# A nanobody against a Trichonephila C2 domain-containing protein

The target was a C2 domain-containing protein from Trichonephila, possibly just one domain of it, and the binder was a 113-residue nanobody. All structures were modelled, and every verdict on binding is a prediction drawn from the modelled interface, not a measurement.

Target: MGRIFFVVYYENQEEKLHLFIKEVAFIQGRTGVTKIRNPFIRIYLLPQGKIFATTKVHFETLSPEYNEKFSEKILYHELEKTFLRFLLCDKMDDETYVSFGHVTVPLTEKNMRRNKMTWRDFERH

Starting nanobody: EVQLVESGGGVVQPGGSLRLSCVASRIILSESITAWYRQTPGNQRDWLATIEIDGSTKWADSVKGRFTVSRDNAKNTVYLQMNSLRPEDTALYYCKDHRYFYWGQGTLVTVSS

Modelled complex:
Amino acid sequence: MGRIFFVVYYENQEEKLHLFIKEVAFIQGRTGVTKIRNPFIRIYLLPQGKIFATTKVHFETLSPEYNEKFSEKILYHELEKTFLRFLLCDKMDDETYVSFGHVTVPLTEKNMRRNKMTWRDFERH
Amino acid sequence: EVQLVESGGGVVQPGGSLRLSCVASRIILSESITAWYRQTPGNQRDWLATIEIDGSTKWADSVKGRFTVSRDNAKNTVYLQMNSLRPEDTALYYCKDHRYFYWGQGTLVTVSS
């Protein structure tokens, strides 16, 4: 149900988790091929349930290019217990949205590389 | 500089077929995820089909069963085979590299009787 392209890494000096979201690609429409969406991403740290970031809404597109950077302070010890959860959302009107995809990434050394664009496919709800 | 160059566009009758090419320089397409998009005036680019690094393919529901993507590694080229063309397929067609995020300049396809 779409693919998120991103970079995530941990900066020891400032004890910060950095996230760059390049884009989400290959999104399917609401009712098959003709209905477009208003996609945005909500990002959570699990198991805490804390919101890490929310991207801007891109209107009337299935190929949003976000190019958004986020960072938050987190202790290195906490990283091994933490997951980054991306929730793919569709803005319906001024005050409502629905989520239509999710993916959860463990914050392990294998998944965190400073200059490496990576990707994950969203799973349907 | 990295360049993607689309070609093969033209005028075709409804029901016809056309094959587009995307030739890359300074990147190796077998090491990238390459996708085809199209755009009509006043609208954003719509995703059509993707070829993965391993050669597997996927496509948008709007073109399922009509469009096929393939890659020739020796020519560093990705193709879009379009069959059963309809007037609503008239658009500017682009390829995009999803490793370095470069776009081609586009090739025009017109479907009309």

Residues are numbered sequentially along each chain, without an antibody numbering scheme.

The starting design sat over two aromatic target residues, F5 on a strand and F26 in a loop. Binder I33 and A35 in CDR1, framework W47, T50 in CDR2 and H98 in CDR3 surrounded F26, while I33, H98 and F101 lay against F5. Binder K96 formed salt bridges with target E23 and E65. Target R3 paired with binder E52 but also lay near the like charge of binder K58.

Each round mutated the incumbent, the best design so far, and was judged against it.

## CDR3 and the side chains near target F5 and F26

Round 1 changed W to Q at position 59 and H to N at position 98, and the variant ranked far lower. In CDR2, binder W59 had made a backbone hydrogen bond to target Q28. Binder H98 had rested on target F5 and F26 and hydrogen-bonded to E23. Asparagine can hydrogen-bond but has no ring for packing. The variant could not be placed reliably, so its own contacts were unknown.

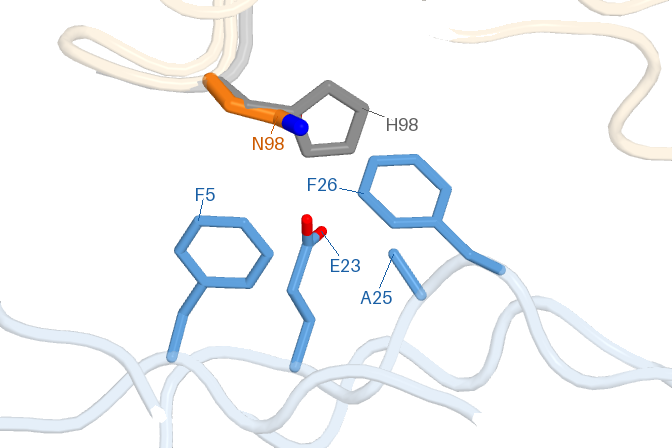
H to N at position 98, laid onto the incumbent's pose near target F5, E23 and F26, with the old side chain gray, the new one orange and target residues blue. Only one of the repeated predictions is pictured each time, with dashes for its possible hydrogen bonds; the text counts only contacts that most of the models share.

Round 2 combined A to V at position 35, H to R at position 98 and F to L at position 101. Predicted affinity fell steeply, and no dependable pose emerged. Binder F101 had spanned target F5, K22, E23 and M117. Trading both CDR3 rings for other shapes may have spoiled the fit, as might extra bulk beside target F26.

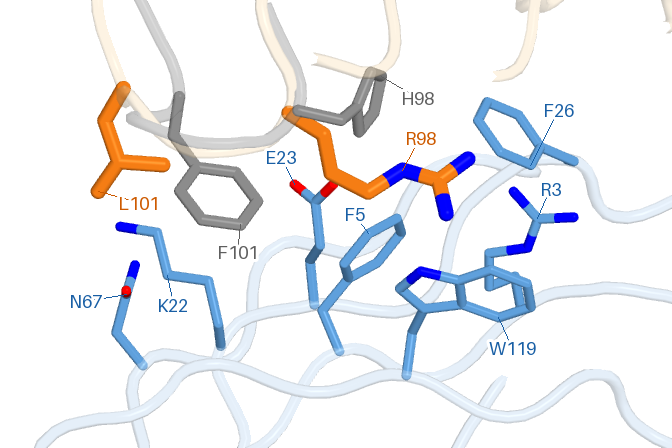
F to L at position 101 and H to R at position 98, overlaid on the incumbent's pose by target F5, E23 and F26.

In round 3, T to D at position 50, K to L at position 58 and F to I at position 101 were predicted to be very harmful. Leucine removed the like charge near target R3, but aspartate put a charge where threonine had touched target F26, and burying a charge is usually costly. With the pose uncertain, this remained an inference.

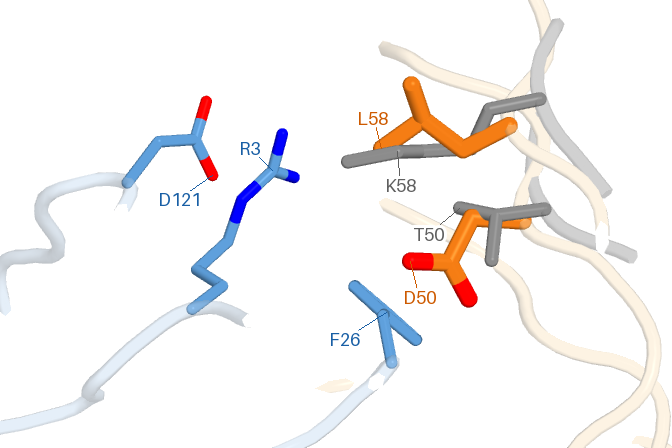
K to L at position 58 and T to D at position 50, overlaid on the incumbent's pose by target R3, F26 and D121.

Round 4 introduced I to L at position 33, K to T at position 58 and F to Y at position 101. The design ranked far lower and found no convincing placement. Binder I33 had fitted against target F5, F26 and W119, and even a conservative swap changes branching. Removing the charge at 58 was again not enough to carry its companions.

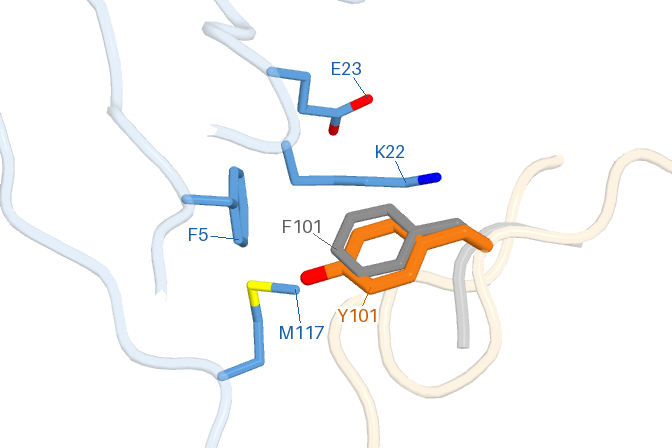
F to Y at position 101, overlaid on the incumbent's pose by target F5, K22, E23 and M117.

## Positions 96 and 101 and the target's acidic pair

Round 5 made W to Y at position 59, K to I at position 96 and F to L at position 101, which were predicted to diminish binding greatly. The model gave no trustworthy pose, but isoleucine cannot replace the salt bridges from binder K96 to target E23 and E65.

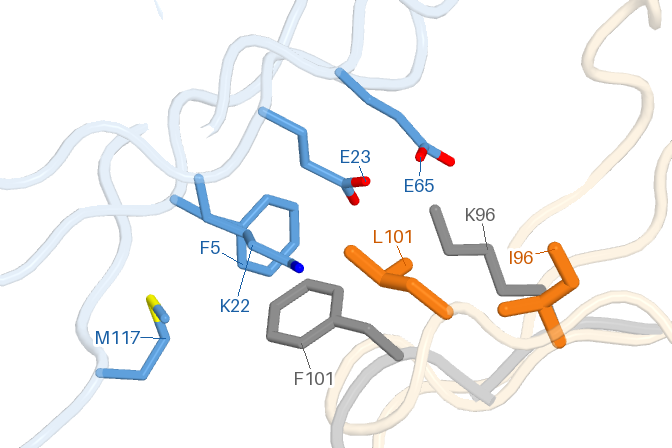
F to L at position 101 and K to I at position 96, overlaid on the incumbent's pose by target F5, E23 and E65.

With I to Y at position 33 and F to H at position 101 in round 6, predicted affinity fell sharply. Both original residues had leaned on target F5. Tyrosine may have been too bulky and histidine too polar, though the placement was too doubtful to tell.

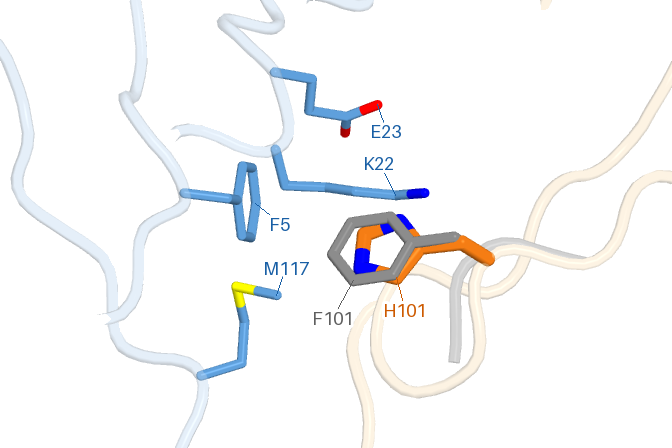
F to H at position 101, overlaid on the incumbent's pose by target F5, K22 and M117.

Round 7 paired A to V at position 35 with F to V at position 101 and ranked far lower, without a reliable pose. Valine adds bulk where alanine met target F26, yet is probably too short to cover phenylalanine's reach from target F5 to M117.

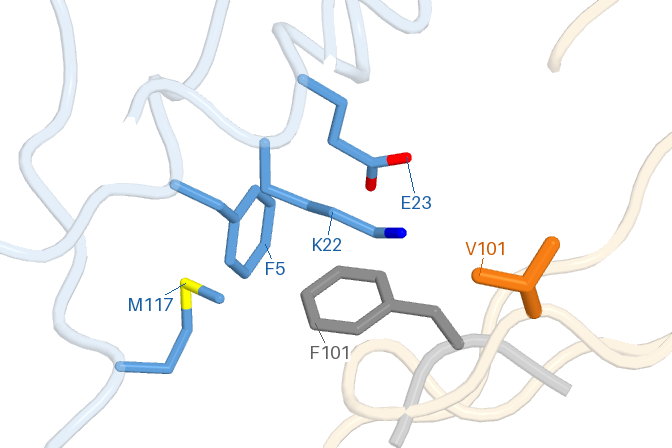
F to V at position 101, overlaid on the incumbent's pose by target F5, K22 and M117.

I to E at position 33 and F to Q at position 101, in round 8, were predicted to be severely harmful. No credible complex resulted. Both put polar ends where hydrophobic side chains had covered target F5, plausibly a poor match for its ring.

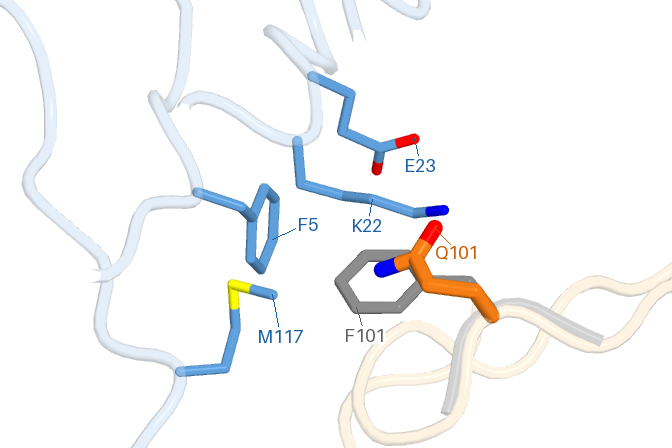
F to Q at position 101, overlaid on the incumbent's pose by target F5, E23 and M117.

Round 9 tried K to T at position 96 and F to M at position 101. Predicted affinity fell a long way, and the pose was unresolved. Threonine offers no charge to target E23 and E65, while methionine is hydrophobic but lacks a flat, rigid face for target F5.

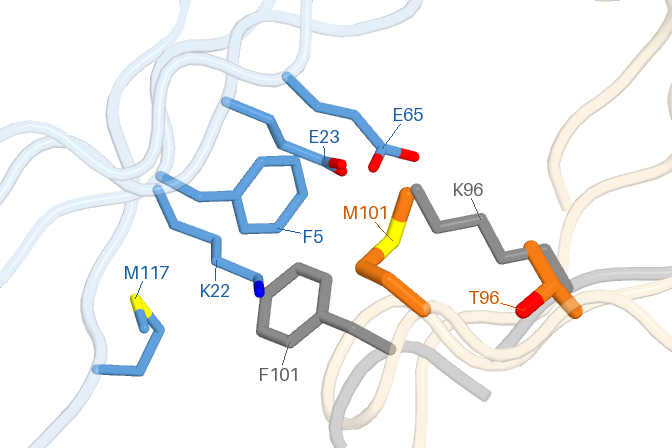
F to M at position 101 and K to T at position 96, overlaid on the incumbent's pose by target F5, E23 and E65.

Round 10 brought A to V at position 35, W to S at position 59 and K to H at position 96, and ranked far lower. Histidine is shorter than lysine and mostly neutral, so it probably served the target's acidic pair poorly. Without a dependable pose, the other mutations remained equally suspect.

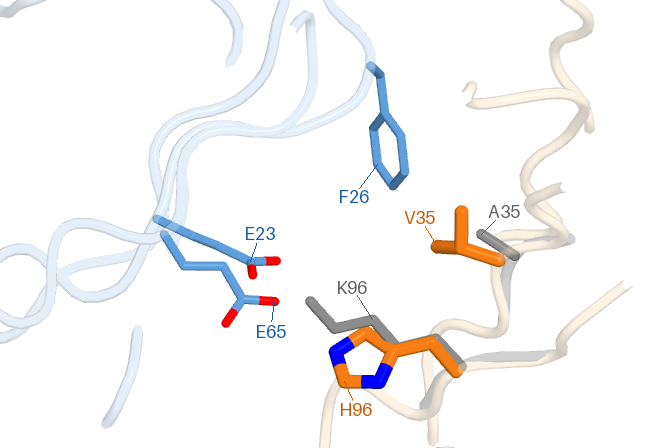
K to H at position 96 and A to V at position 35, overlaid on the incumbent's pose by target E23, F26 and E65.

## The pocket around target F26

In round 11, I to F at position 33 and H to N at position 98 were predicted to diminish binding heavily. Binder F33 kept target W119 but lost F5 and F26. Binder N98 held target F5 and the hydrogen bond to E23, but also let go of F26. A new salt bridge from binder K58 to target D121 apparently could not offset the lost aromatic packing.

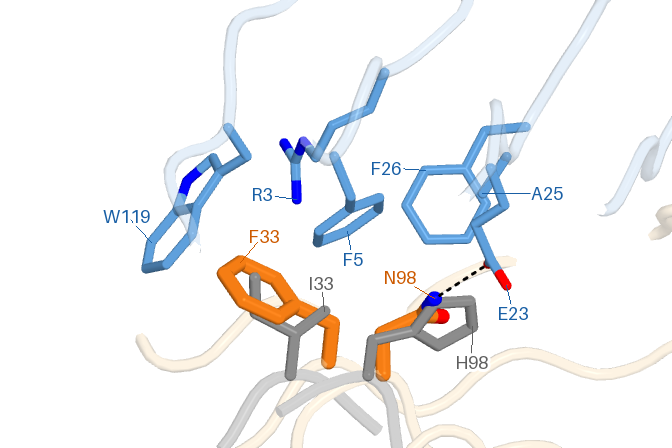
H to N at position 98 and I to F at position 33, with target F5, E23, F26 and W119.

Round 12 changed I to T at position 33, T to P at position 50 and K to F at position 58. Together they were predicted to boost binding, and this design became the incumbent. Binder F58 settled against target F26, replacing a likely repulsion from R3 with ring contact. Binder P50 stayed on target F26, while T33 touched F26 and hydrogen-bonded to R3, giving up F5 and W119.

Framework W47 gained packing and a backbone hydrogen bond with target I27, although binder D61 lost its bond to target Q28. A more hydrophobic enclosure of F26 may explain the gain, but no mutation could be credited alone.

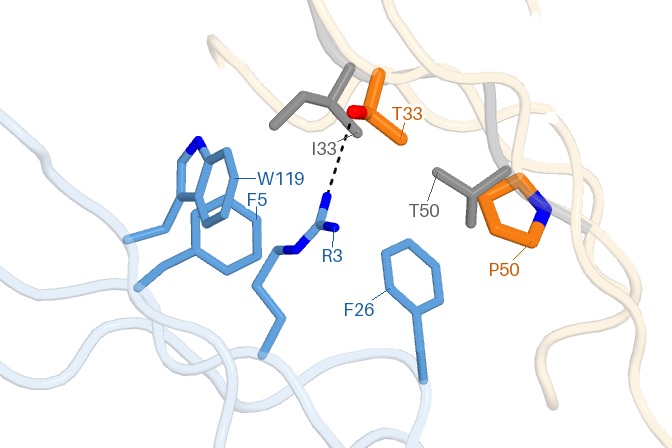
I to T at position 33 and T to P at position 50, with target R3, F5, F26 and W119.

Round 13 applied A to V at position 35 and F to L at position 101, and predicted affinity fell steeply. Binder V35 still met target F26, but L101 no longer reached E23. Binder K96 lost target E65, T33 slipped off F26, and Q44 lost its hydrogen bond to the backbone of target F59. Fresh contacts from framework Q44 and D46 around target T61 and L62 suggested that the nanobody had shifted.

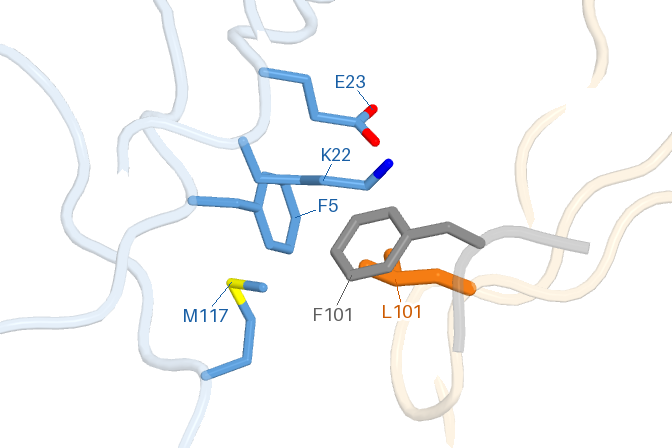
F to L at position 101, with target F5, K22, E23 and M117.

Round 14 made P to V at position 50 and H to Y at position 98. The pair was predicted to be helpful and was carried forward as the new incumbent. Binder V50 remained against target F26. Binder Y98 gave up histidine's hydrogen bond to target E23 but added A25 to its contacts with F5 and F26, suggesting that broader packing could outweigh that bond.

Elsewhere, binder Y37 reached target S63, W47 lay against Q28 and W59 made a backbone hydrogen bond to Q28. Binder T33 now only grazed target R3 and F26.

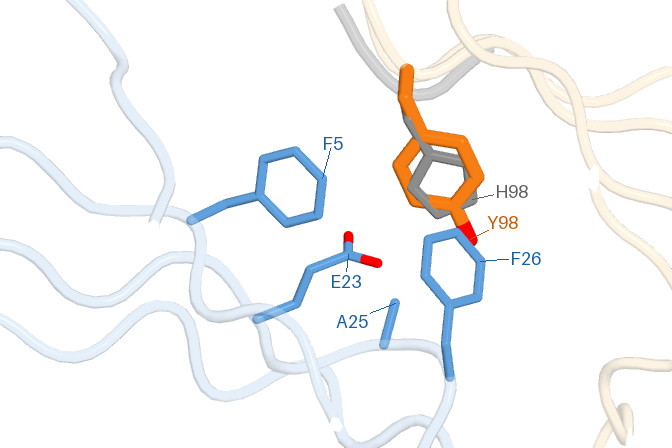
H to Y at position 98, with target F5, E23, A25 and F26.

## The CDR loops and framework W47

Round 15 combined T to I at position 33, V to T at position 50 and K to R at position 96, and ranked far lower. Binder I33 lay against target F26 and W119, and T50 still touched F26. Binder R96 kept both salt bridges but brought its charge near target K22. Framework W47 lost its hold on target I27 and Q28. That loss and the like charges may have outweighed isoleucine's added packing.

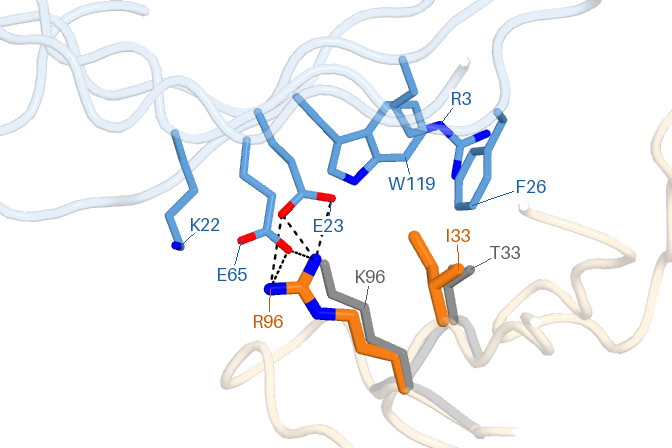
K to R at position 96 and T to I at position 33, with target K22, E23, F26, E65 and W119.

V to L at position 50 and F to L at position 58 followed in round 16 and were predicted to be very harmful. Binder L50 stayed on target F26, but L58 made no lasting contact with the target. Binder W47 lost its packing on target I27, Q28 and L62, while T33 regained a hydrogen bond to R3. Hydrophobicity alone seemed insufficient here, and shape probably mattered too.

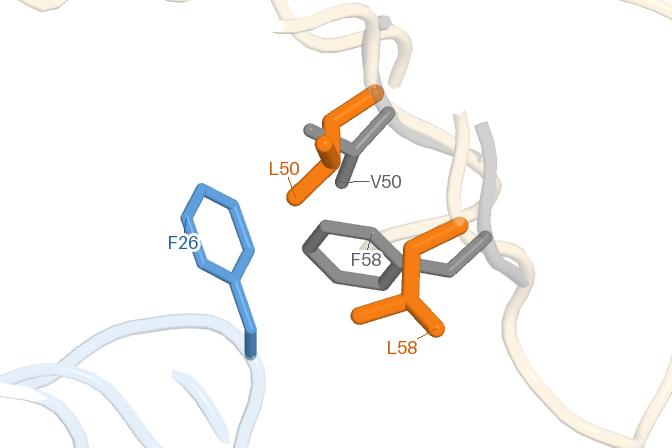
V to L at position 50 and F to L at position 58, with target F26.

Round 17 changed K to R at position 96, Y to F at position 98 and F to Y at position 101. The variant ranked lower, so the incumbent stayed. Binder F98 kept tyrosine's contacts, but R96 again approached target K22 while keeping its salt bridges, and Y101 lost target E23 and M117. Binder Y37 left target S63 as D46 gained hydrogen bonds to T61 and L62. The contacts pointed more toward positions 96 and 101 than 98, without proving either responsible.

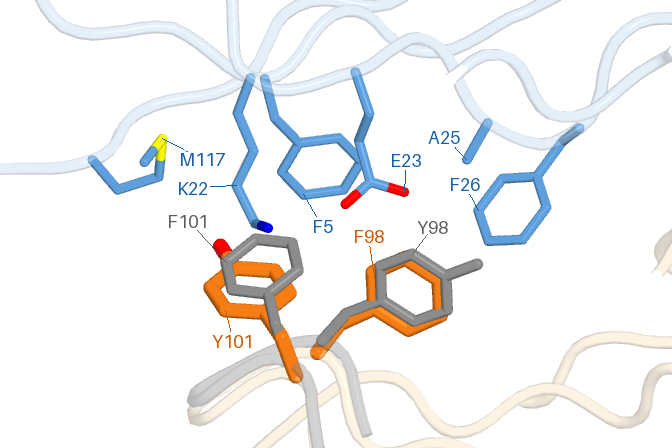
Y to F at position 98 and F to Y at position 101, with target F5, K22, A25, F26 and M117.

## The complex as a whole

The best design came from round 14. It carried T33, V50, F58 and Y98, ranked far higher than the start, and had a confidently predicted interface.

Final nanobody: EVQLVESGGGVVQPGGSLRLSCVASRIILSESTTAWYRQTPGNQRDWLAVIEIDGSTFWADSVKGRFTVSRDNAKNTVYLQMNSLRPEDTALYYCKDYRYFYWGQGTLVTVSS

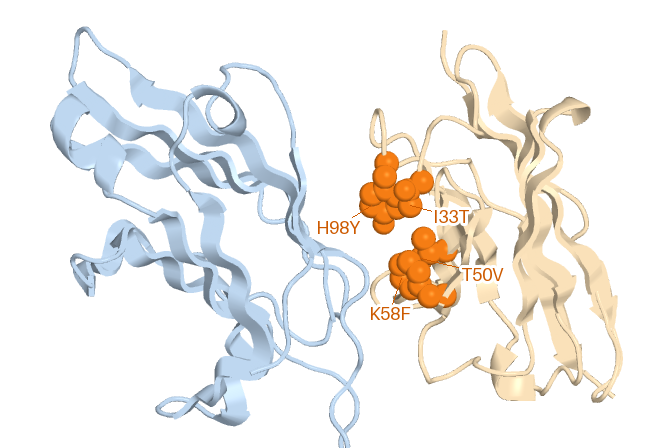
The whole final complex, with the target pale blue, the binder pale orange and side chains that differ from the start as orange spheres.

## What this target wants

The predictions favor enclosing target F26 with a small A35, a compact nonpolar residue such as valine at 50, and aromatic rings at binder positions 47, 58 and 98. They also favor phenylalanine at 101, spanning target F5, K22, E23 and M117, and lysine at 96 between target E23 and E65. Binder E52 paired with target R3, while W47, W59 and D61 held the target loop around Q28. Threonine at 33 sufficed despite little contact.

The predictions argue against replacing F101 or K96, even conservatively, against enlarging A35, and against putting a charge at 50 or loosening W47 from the target loop. Because every round changed several residues, these preferences are inferred from combinations.